Shaping a minibinder against a Thiotrichaceae transcriptional regulator

The target was a transcriptional regulator from Thiotrichaceae, possibly a single domain of it: MRTLTISLMDSQSAMRDMRQSAIRAWKTGEYQDEALTYATPAQLFKVFTLERWEIIACLQQQAKPISLLELSRLLGVSTQHLQEDLDVLLAEGVVERNANGISTPYAAIHTDFTLKKAA

The starting design was a 92-residue minibinder: MEEYKSDLKALLAILSELEEKVKNKEDDYNEEVEKEFARELNSIKDFLKKYPDKFAPVIFALSGPLKKLGNNPEFVLEKLQVLIEILKDYLK

Computed backbone of the complex, before any changes:
Amino acid sequence: MRTLTISLMDSQSAMRDMRQSAIRAWKTGEYQDEALTYATPAQLFKVFTLERWEIIACLQQQAKPISLLELSRLLGVSTQHLQEDLDVLLAEGVVERNANGISTPYAAIHTDFTLKKAA
Amino acid sequence: MEEYKSDLKALLAILSELEEKVKNKEDDYNEEVEKEFARELNSIKDFLKKYPDKFAPVIFALSGPLKKLGNNPEFVLEKLQVLIEILKDYLK
């Protein structure tokens, strides 16, 4: 079971978190939650639009990879529009596509961020 | 076993060369260079997934997508340096 955590971090914090997680994985041999970080809410929501969350949620409900046409039918969205959103999600690594079809590797996606007043 | 460690020693040399390449492009970093280094790094991660289970958790921990912020040379260098440190530790 793979888990993704989406969060807001500046680049230095994200690098420290990534290094610490890799070292924990090395020393323990245990899977660590995978991370996807953005510097700002605008960057995050530019990628994770309402429609793209619906794609992800739909794929999480599927027992196995499905075709673009089947996903289009389930969501009620043209394959042309769907492909545009899928291109972004594929580039971010949140969805995968191979000979068997389209799927998401993440059984759980955790979003965790705080908007703080600048110091 | 010996072939496996020989492959990983070759990979360590490749990572060291890539680290230098990234450092040499820091002042000339653009979207095309960013995509090139992201592809190379992903290929290295996929290669390592074929080897002992101990590398797979590390690769997943380093797989956080490289956004515009994360694909900058500092982020690529951090991933390469961590991989180099871990490979050196394994090969001792």
């Amino acid at each position: 079971m793979r888990t993704l955590t989406i969060s807001l971090m500046d680049s230095q914090s994200a690098m420290r978190d990534m290094r610490q997680s890799a070292i924990r994985a090395w020393k323990t041999g245990e899977y660590q939650d995978e991370a996807l970080t953005y510097a700002t809410p605008a960057q995050l929501f530019k990628v994770f639009t309402l429609e793209r969350w619906e794609i992800i949620a739909c794929l999480q409900q599927q027992a196995k990879p499905i075709s673009l046409l089947e996903l289009s039918r389930l969501l009620g969205v043209s394959t042309q529009h769907l492909q545009e959103d899928l291109d972004v999600l594929l580039a971010e690594g949140v969805v995968e596509r191979n000979a068997n079809g389209i799927s998401t590797p993440y059984a759980a996606i955790h979003t965790d961020f705080t908007l703080k007043k600048a110091a | 076993m010996e072939e496996y460690k020989s492959d990983l020693k070759a990979l360590l040399a490749i990572l060291s060369e890539l680290e230098e390449k990234v450092k040499n492009k820091e002042d000339d970093y653009n979207e095309e260079v960013e995509k090139e280094f992201a592809r190379e790094l992903n290929s290295i991660k996929d290669f390592l997934k074929k080897y002992p289970d101990k590398f797979a958790p590390v690769i997943f921990a380093l797989s956080g997508p490289l956004k515009k912020l994360g694909n900058n040379p500092e982020f690529v260098l951090e991933k390469l340096q961590v991989l180099i440190e871990i490979l050196k530790d394994y090969l001792k």

The site centred on a target helix bearing Ala14, Met15, Met18, Arg19, Ala22 and Trp26, followed by a loop carrying Tyr31. The binder met it with helices 3 and 4. From helix 3, Phe60 lay against Tyr31 and Ala61 against Ala22. Helix 4 covered the methionines, paired Glu78 and Glu85 with Arg19, and set Ile86 and Tyr90 against Trp26. Every structure and outcome here was computed, and none was checked by experiment.

The first round tried F60E/P65V/I86R, which came out far behind the starting design in the prediction. Binder Phe60 and Ile86 had rested on the target's Tyr31 and Trp26, while Pro65 had no regular partner. The variant could not be docked with confidence, possibly because two greasy contacts had been traded for charges that are costly to bury.

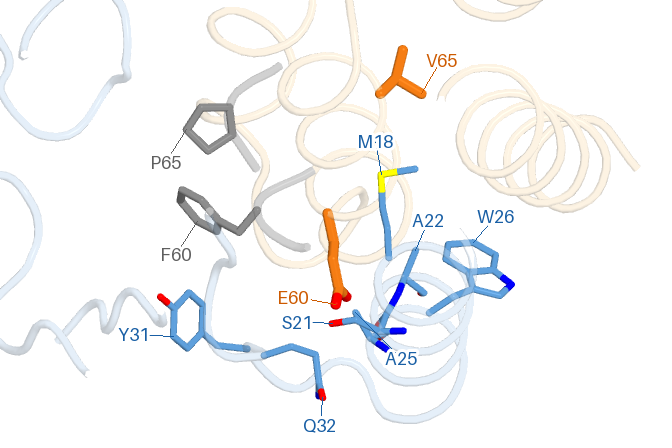
F60E and P65V near target Met18, Ala22 and Tyr31, with old side chains gray, new ones orange and target residues blue. Only one of the repeated predictions is pictured each time, with dashes for its possible hydrogen bonds; the text goes by what most predictions agree on, which may be fewer bonds.

In round two, A10K/E17K/L69K raised computed binding and became the running best. None of these positions held a lasting target contact before or after. Elsewhere, binder Pro65 and Phe75 picked up target Met18, and Glu78 added packing against Arg19. The benefit may have been indirect, and the contacts did not reveal which lysine mattered.

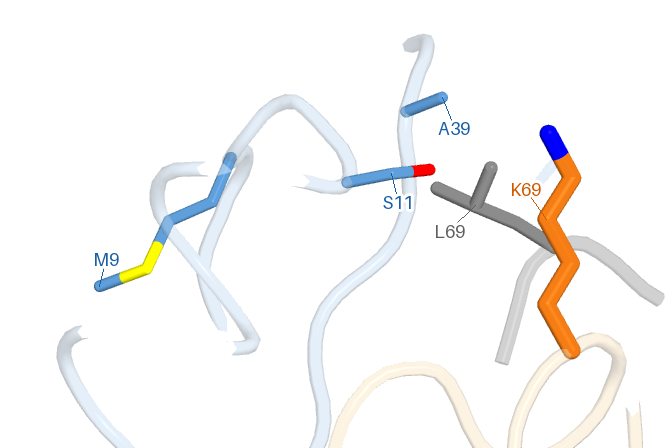
L69K with target Met9, Ser11 and Ala39.

Round three, P57R/K67Y, was predicted to be severely damaging. Binder Pro57 had nestled against target Ala25, Gly29 and Glu30, whereas Lys67 only grazed Ala91 and Gly93. No reliable pose remained. A compact proline may fit that loop better than a long arginine, though the tyrosine could also have been responsible.

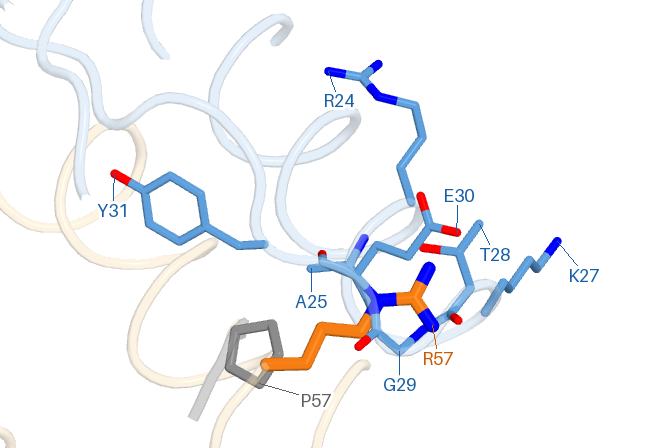
P57R beside target Ala25, Gly29, Glu30 and Tyr31.

With L62A/L66M/E85K in round four, computed binding fell sharply and the binder's placement became uncertain. Its Leu62 had covered target Met18 and Ala22, Glu85 had formed a salt bridge with Arg19, and Leu66 had no consistent contact. Shrinking the leucine presumably gave up hydrophobic surface, while lysine at 85 reversed a complementary charge.

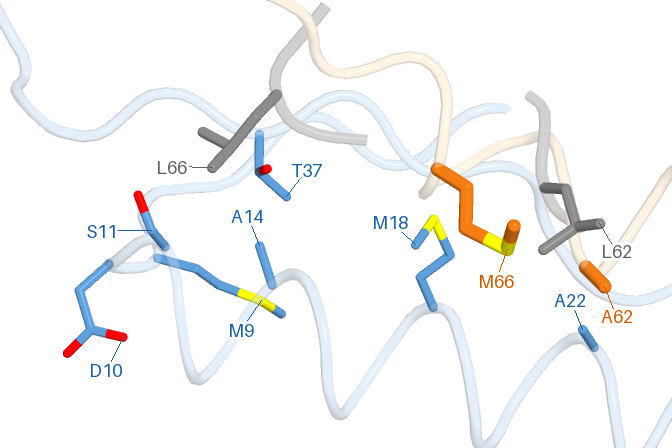
L66M and L62A near target Ala14, Met18 and Ala22.

Round five brought L66N/K67R/K79E, and the predicted effect was strongly negative, with no dependable complex. Of the three binder residues, only Lys79 had made a firm contact, on target Met18. Lysine can pack with its hydrocarbon stem, and glutamate offers less of one. Asparagine at 66 might also have unsettled the binder's own helix.

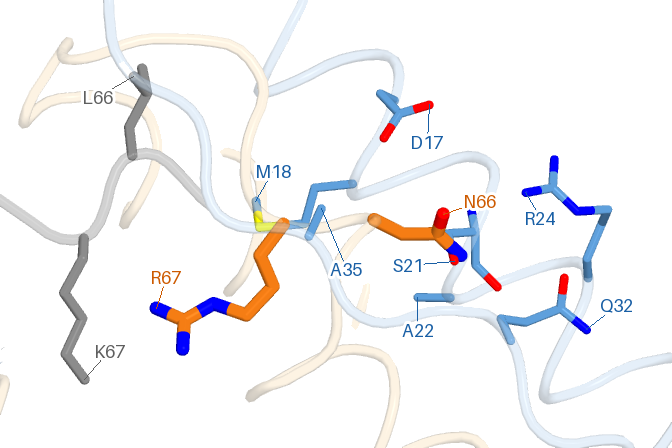
L66N and K67R near target Asp17, Met18 and Ser21.

F60H/L62F/Y90F, in round six, landed far behind in the prediction. Binder Phe60 had lain among target Arg2, Tyr31 and Glu34, Leu62 on Met18 and Ala22, and Tyr90 on Trp26. All three replacements were aromatic, yet no convincing pose emerged. Histidine is more polar than phenylalanine, and a rigid ring at 62 may have been a poor fit.

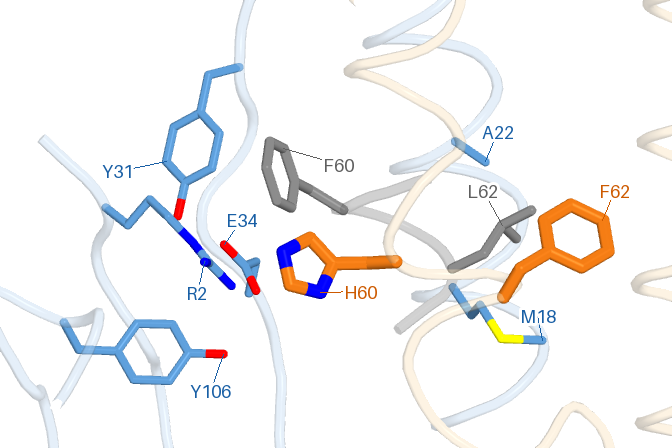
F60H and L62F with target Met18, Ala22, Tyr31 and Glu34.

Round seven tested K68Q/V82I, which was predicted to be advantageous and took over as the running best. Binder Lys68 had only brushed target Glu92, whereas Gln68 settled against Tyr38. Ile82 kept the valine's contact with Arg19, offering one more carbon to its stem. Either edit could have outweighed the loss of packing between Phe75 and Met18 and between Glu78 and Arg19.

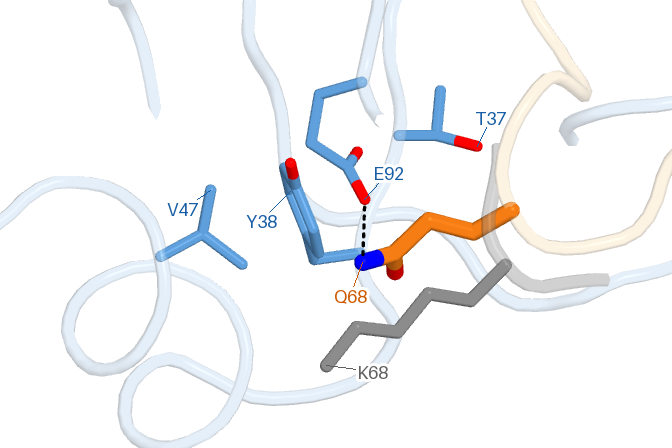
K68Q with target Thr37, Tyr38 and Glu92.

In round eight, P57L/F60E/I86V sent computed binding steeply down and left the pose unresolved. The edits disturbed binder Pro57 on target Gly29 and Glu30, Phe60 on Arg2, Tyr31 and Glu34, and Ile86 on Trp26. As in round one, glutamate replaced the ring at 60, where it might be repelled by Glu34, but again it did not come alone.

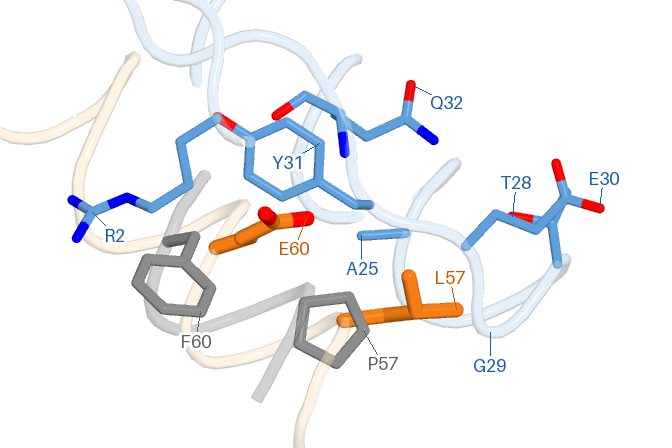
P57L and F60E near target Arg2, Gly29, Glu30 and Tyr31.

The predicted effect of round nine, P57I/D89I, was also heavily negative, with no trustworthy placement. Binder Pro57 had sat against the target's loop, and Asp89 had made a hydrogen bond to Trp26. Isoleucine cannot accept a hydrogen bond from the indole NH, and its branching may have suited the loop poorly.

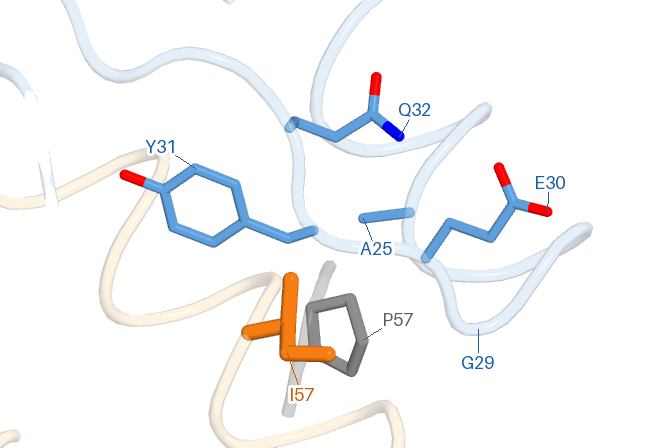
P57I beside target Gly29, Glu30 and Tyr31.

Round ten, A61E/L62R/E78G, came out far behind in the prediction and yielded no credible complex. Binder Ala61 had touched target Ser21 and Ala22, and Leu62 had touched Met18 and Ala22, so two charges arrived on a largely nonpolar patch. Glycine, which tends to weaken helices, also removed the side chain with which Glu78 had reached both methionines and Arg19.

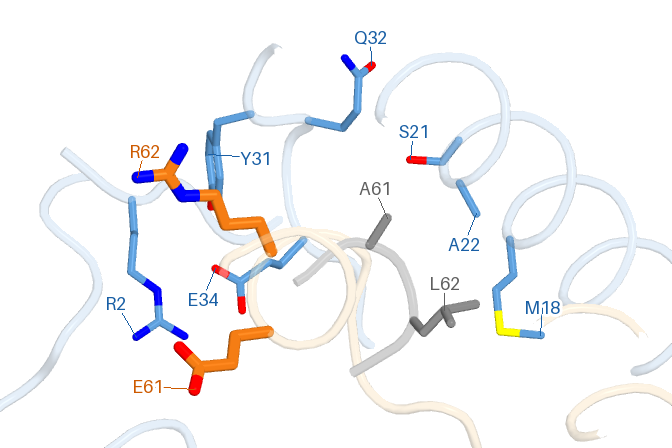
L62R and A61E near target Met18, Ser21 and Ala22.

Computed binding went down with F60M/Y90F in round eleven. Binder Met60 held on to target Tyr31 but lost the phenylalanine's contacts with Arg2 and Glu34, while Phe90 still lay on Trp26. New contacts elsewhere, including a hydrogen bond from Gln68 to Thr37, did not compensate. The narrower coverage at 60 was a plausible cause, although the missing hydroxyl at 90 may have counted too.

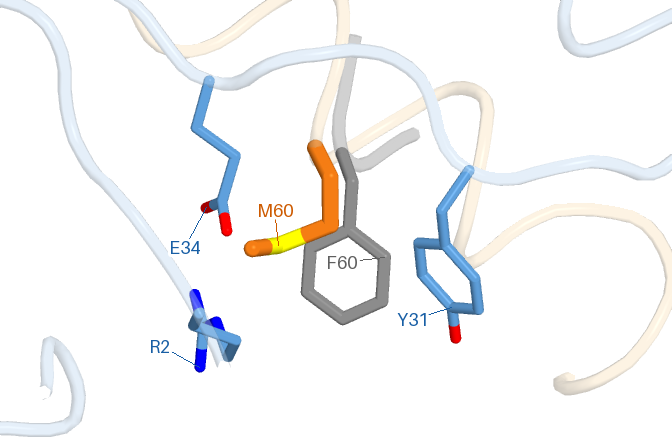
F60M with target Arg2, Tyr31 and Glu34.

Round twelve, G64T/F75V, was predicted to be damaging. Binder Gly64 had scarcely reached target Ala35 and Leu36, and threonine gained a contact with Glu34. Phe75, however, had packed against Ser11 and Met15, and valine merely skimmed Met15. This suggested that the smaller side chain could not span the gap.

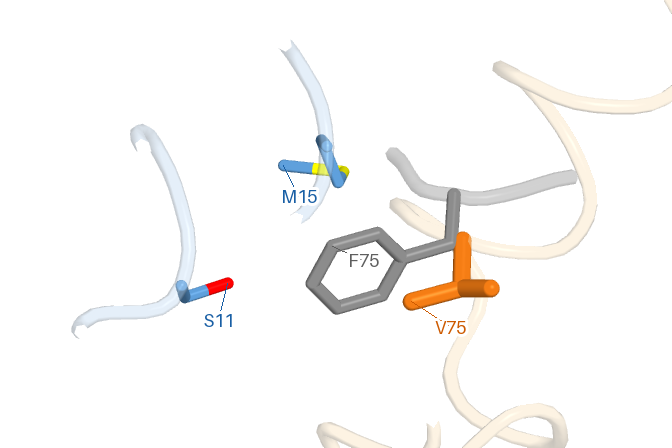
F75V with target Ser11 and Met15.

In round thirteen, F60W/E85K/I86V trailed the running best in the prediction. Binder Trp60 kept the same three partners as phenylalanine, and Val86 still met target Trp26. Lys85 lost the salt bridge to Arg19 and found no replacement. That was the clearest loss, and extra packing by Phe75 on Met18 and Ile82 on Ala22 did not offset the combined edits.

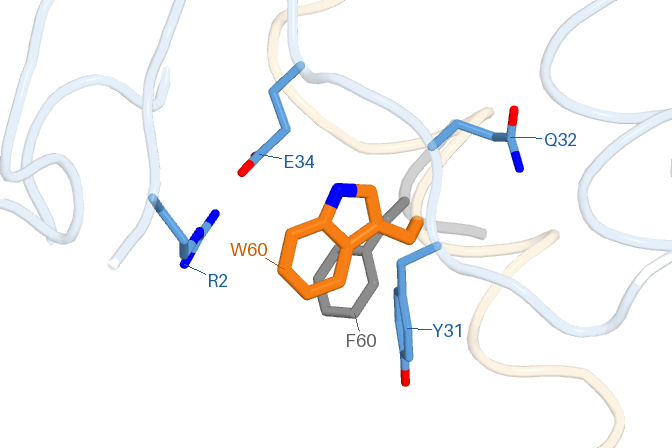
F60W with target Arg2, Tyr31 and Glu34.

Round fourteen introduced G64K/P65F/K79I, which came out ahead in the prediction and became the running best. Where glycine had offered almost nothing, binder Lys64 formed a salt bridge with target Glu34 and a hydrogen bond with Tyr106, despite the like charge of Arg2 nearby. Pro65 had been at the fringe of Leu36 and Thr37, but Phe65 packed on Met18 and Ser21. Ile79 retained Met18 with a wholly nonpolar side chain.

The pose shifted as well. Binder Lys67 gained a hydrogen bond to the backbone of target Leu90, Val58 moved from Ala25 to Ala22, and Phe60 left Arg2. Better burial of Met18 and the new polar contacts both offered explanations, and the round could not separate them.

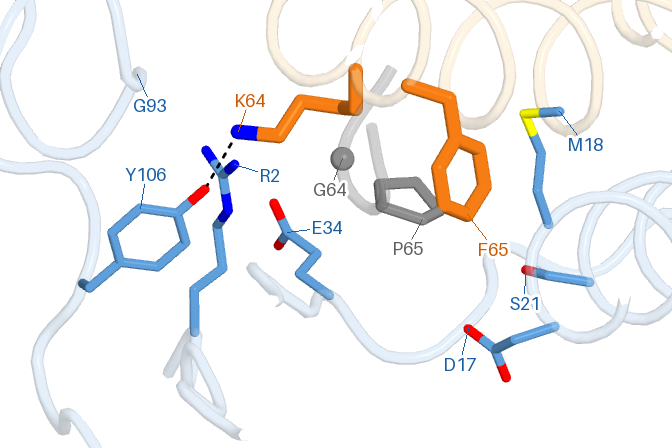
G64K and P65F with target Arg2, Met18, Ser21, Glu34 and Tyr106.

For K64V/E74T/I79K in round fifteen, computed binding dropped a long way. Binder Val64 gave up Glu34 and Tyr106 and lay instead on target Ser21, Ala22 and Gln32 in a shifted pose. Thr74 lost the glutamate's faint touch on Met15, the restored Lys79 still met Met18, and Lys54 and Phe55 came off Trp26. The polar contacts of Lys64 may therefore have helped hold the binder in register.

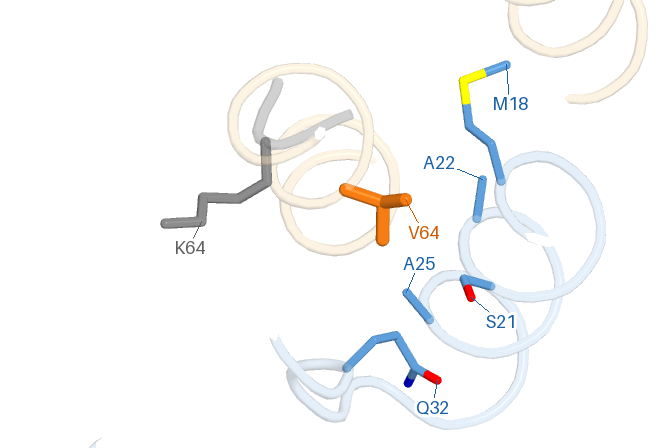
K64V with target Ser21, Ala22 and Gln32.

Round sixteen, A56L/K67L/F75W, had a negative predicted effect. Binder position 56 remained at the edge of target Tyr31, and Trp75 reached the same Ala14, Met15 and Met18 as phenylalanine. Leu67 lost the lysine's hydrogen bond to the Leu90 backbone and its packing on Gly93, and the salt bridge from Lys64 to Glu34 disappeared too. Added bulk apparently could not replace those polar links.

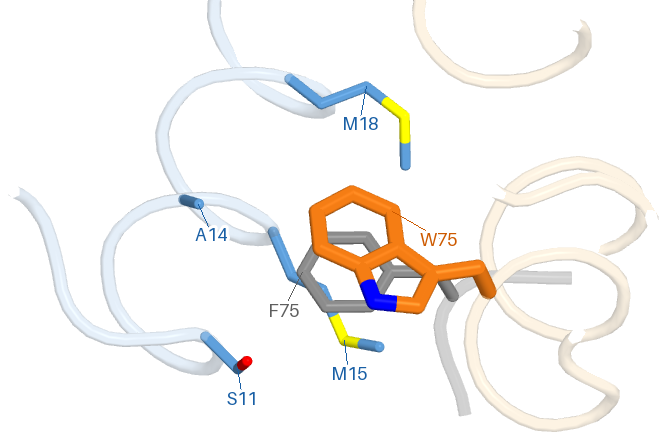
F75W with target Ala14, Met15 and Met18.

L62S/K69L, in round seventeen, was predicted to be very damaging, and no firm pose was found. Binder Leu62 had packed on target Ala22, and Lys69 by now made hydrogen bonds to Thr37, including its backbone. Serine offered little hydrophobic surface, and a leucine side chain could not supply those bonds.

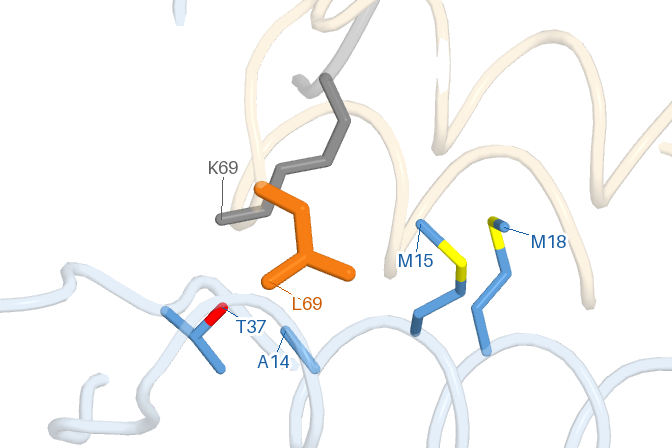
K69L near target Met15, Met18 and Thr37.

Round eighteen, F60M/L62E/I86V, finished far behind in the prediction, without a well-defined complex. Binder Phe60 had covered target Tyr31 and Glu34, Leu62 had covered Ala22, and Ile86 had met Trp26. F60M and I86V had each appeared in variants that kept a pose, so suspicion fell on the charge at 62, although the background had since changed.

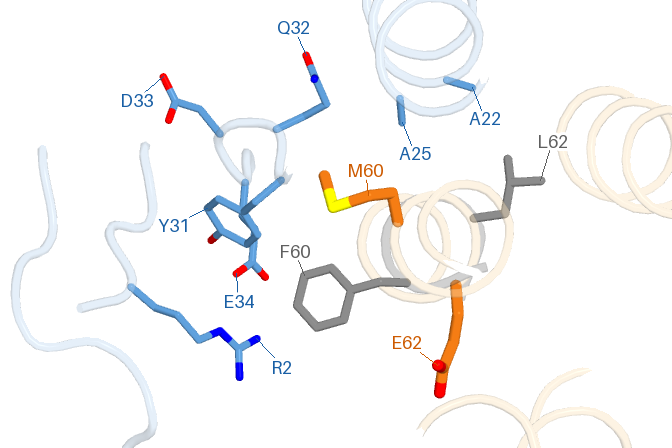
F60M and L62E near target Ala22, Tyr31 and Glu34.

The overall best was the design from round fourteen, carrying A10K/E17K/G64K/P65F/K68Q/L69K/K79I/V82I. It came out far ahead of the start in the prediction, with a confidently modelled interface: MEEYKSDLKKLLAILSKLEEKVKNKEDDYNEEVEKEFARELNSIKDFLKKYPDKFAPVIFALSKFLKQKGNNPEFVLEILQILIEILKDYLK

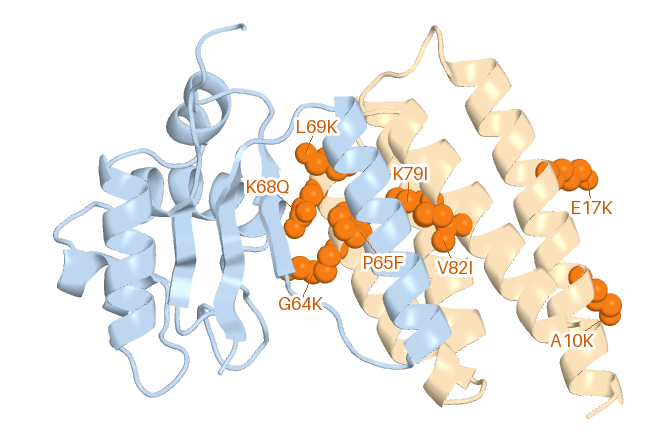
The final complex, with the target pale blue, the binder pale orange and side chains that differ from the start as orange spheres.

Overall, the predictions favored hydrophobic cover along the target's helix. Binder Phe65, Phe75 and Ile79 gathered around Met18, while Val58, Leu62 and Ile82 covered Ala22. Target Trp26 was surrounded by Lys54, Phe55, Val58, Ile86 and Tyr90, with a hydrogen bond to Asp89. At the adjoining loop, the preferred binder residues were a compact Pro57 and an aromatic Phe60 against Tyr31.

Around that core, the predictions favored matched polar partners: binder Glu78 and Glu85 for target Arg19, Lys64 for Glu34 and Tyr106, and hydrogen-bonding side chains at 67, 68 and 69 for Leu90, Ala35 and Thr37. They argued against replacing Pro57 or Leu62, putting charges at 60 or 62, shrinking Phe75, reversing the charge at 85, or making 64, 67 or 69 nonpolar. Because every round combined edits, each of these preferences remains an inference.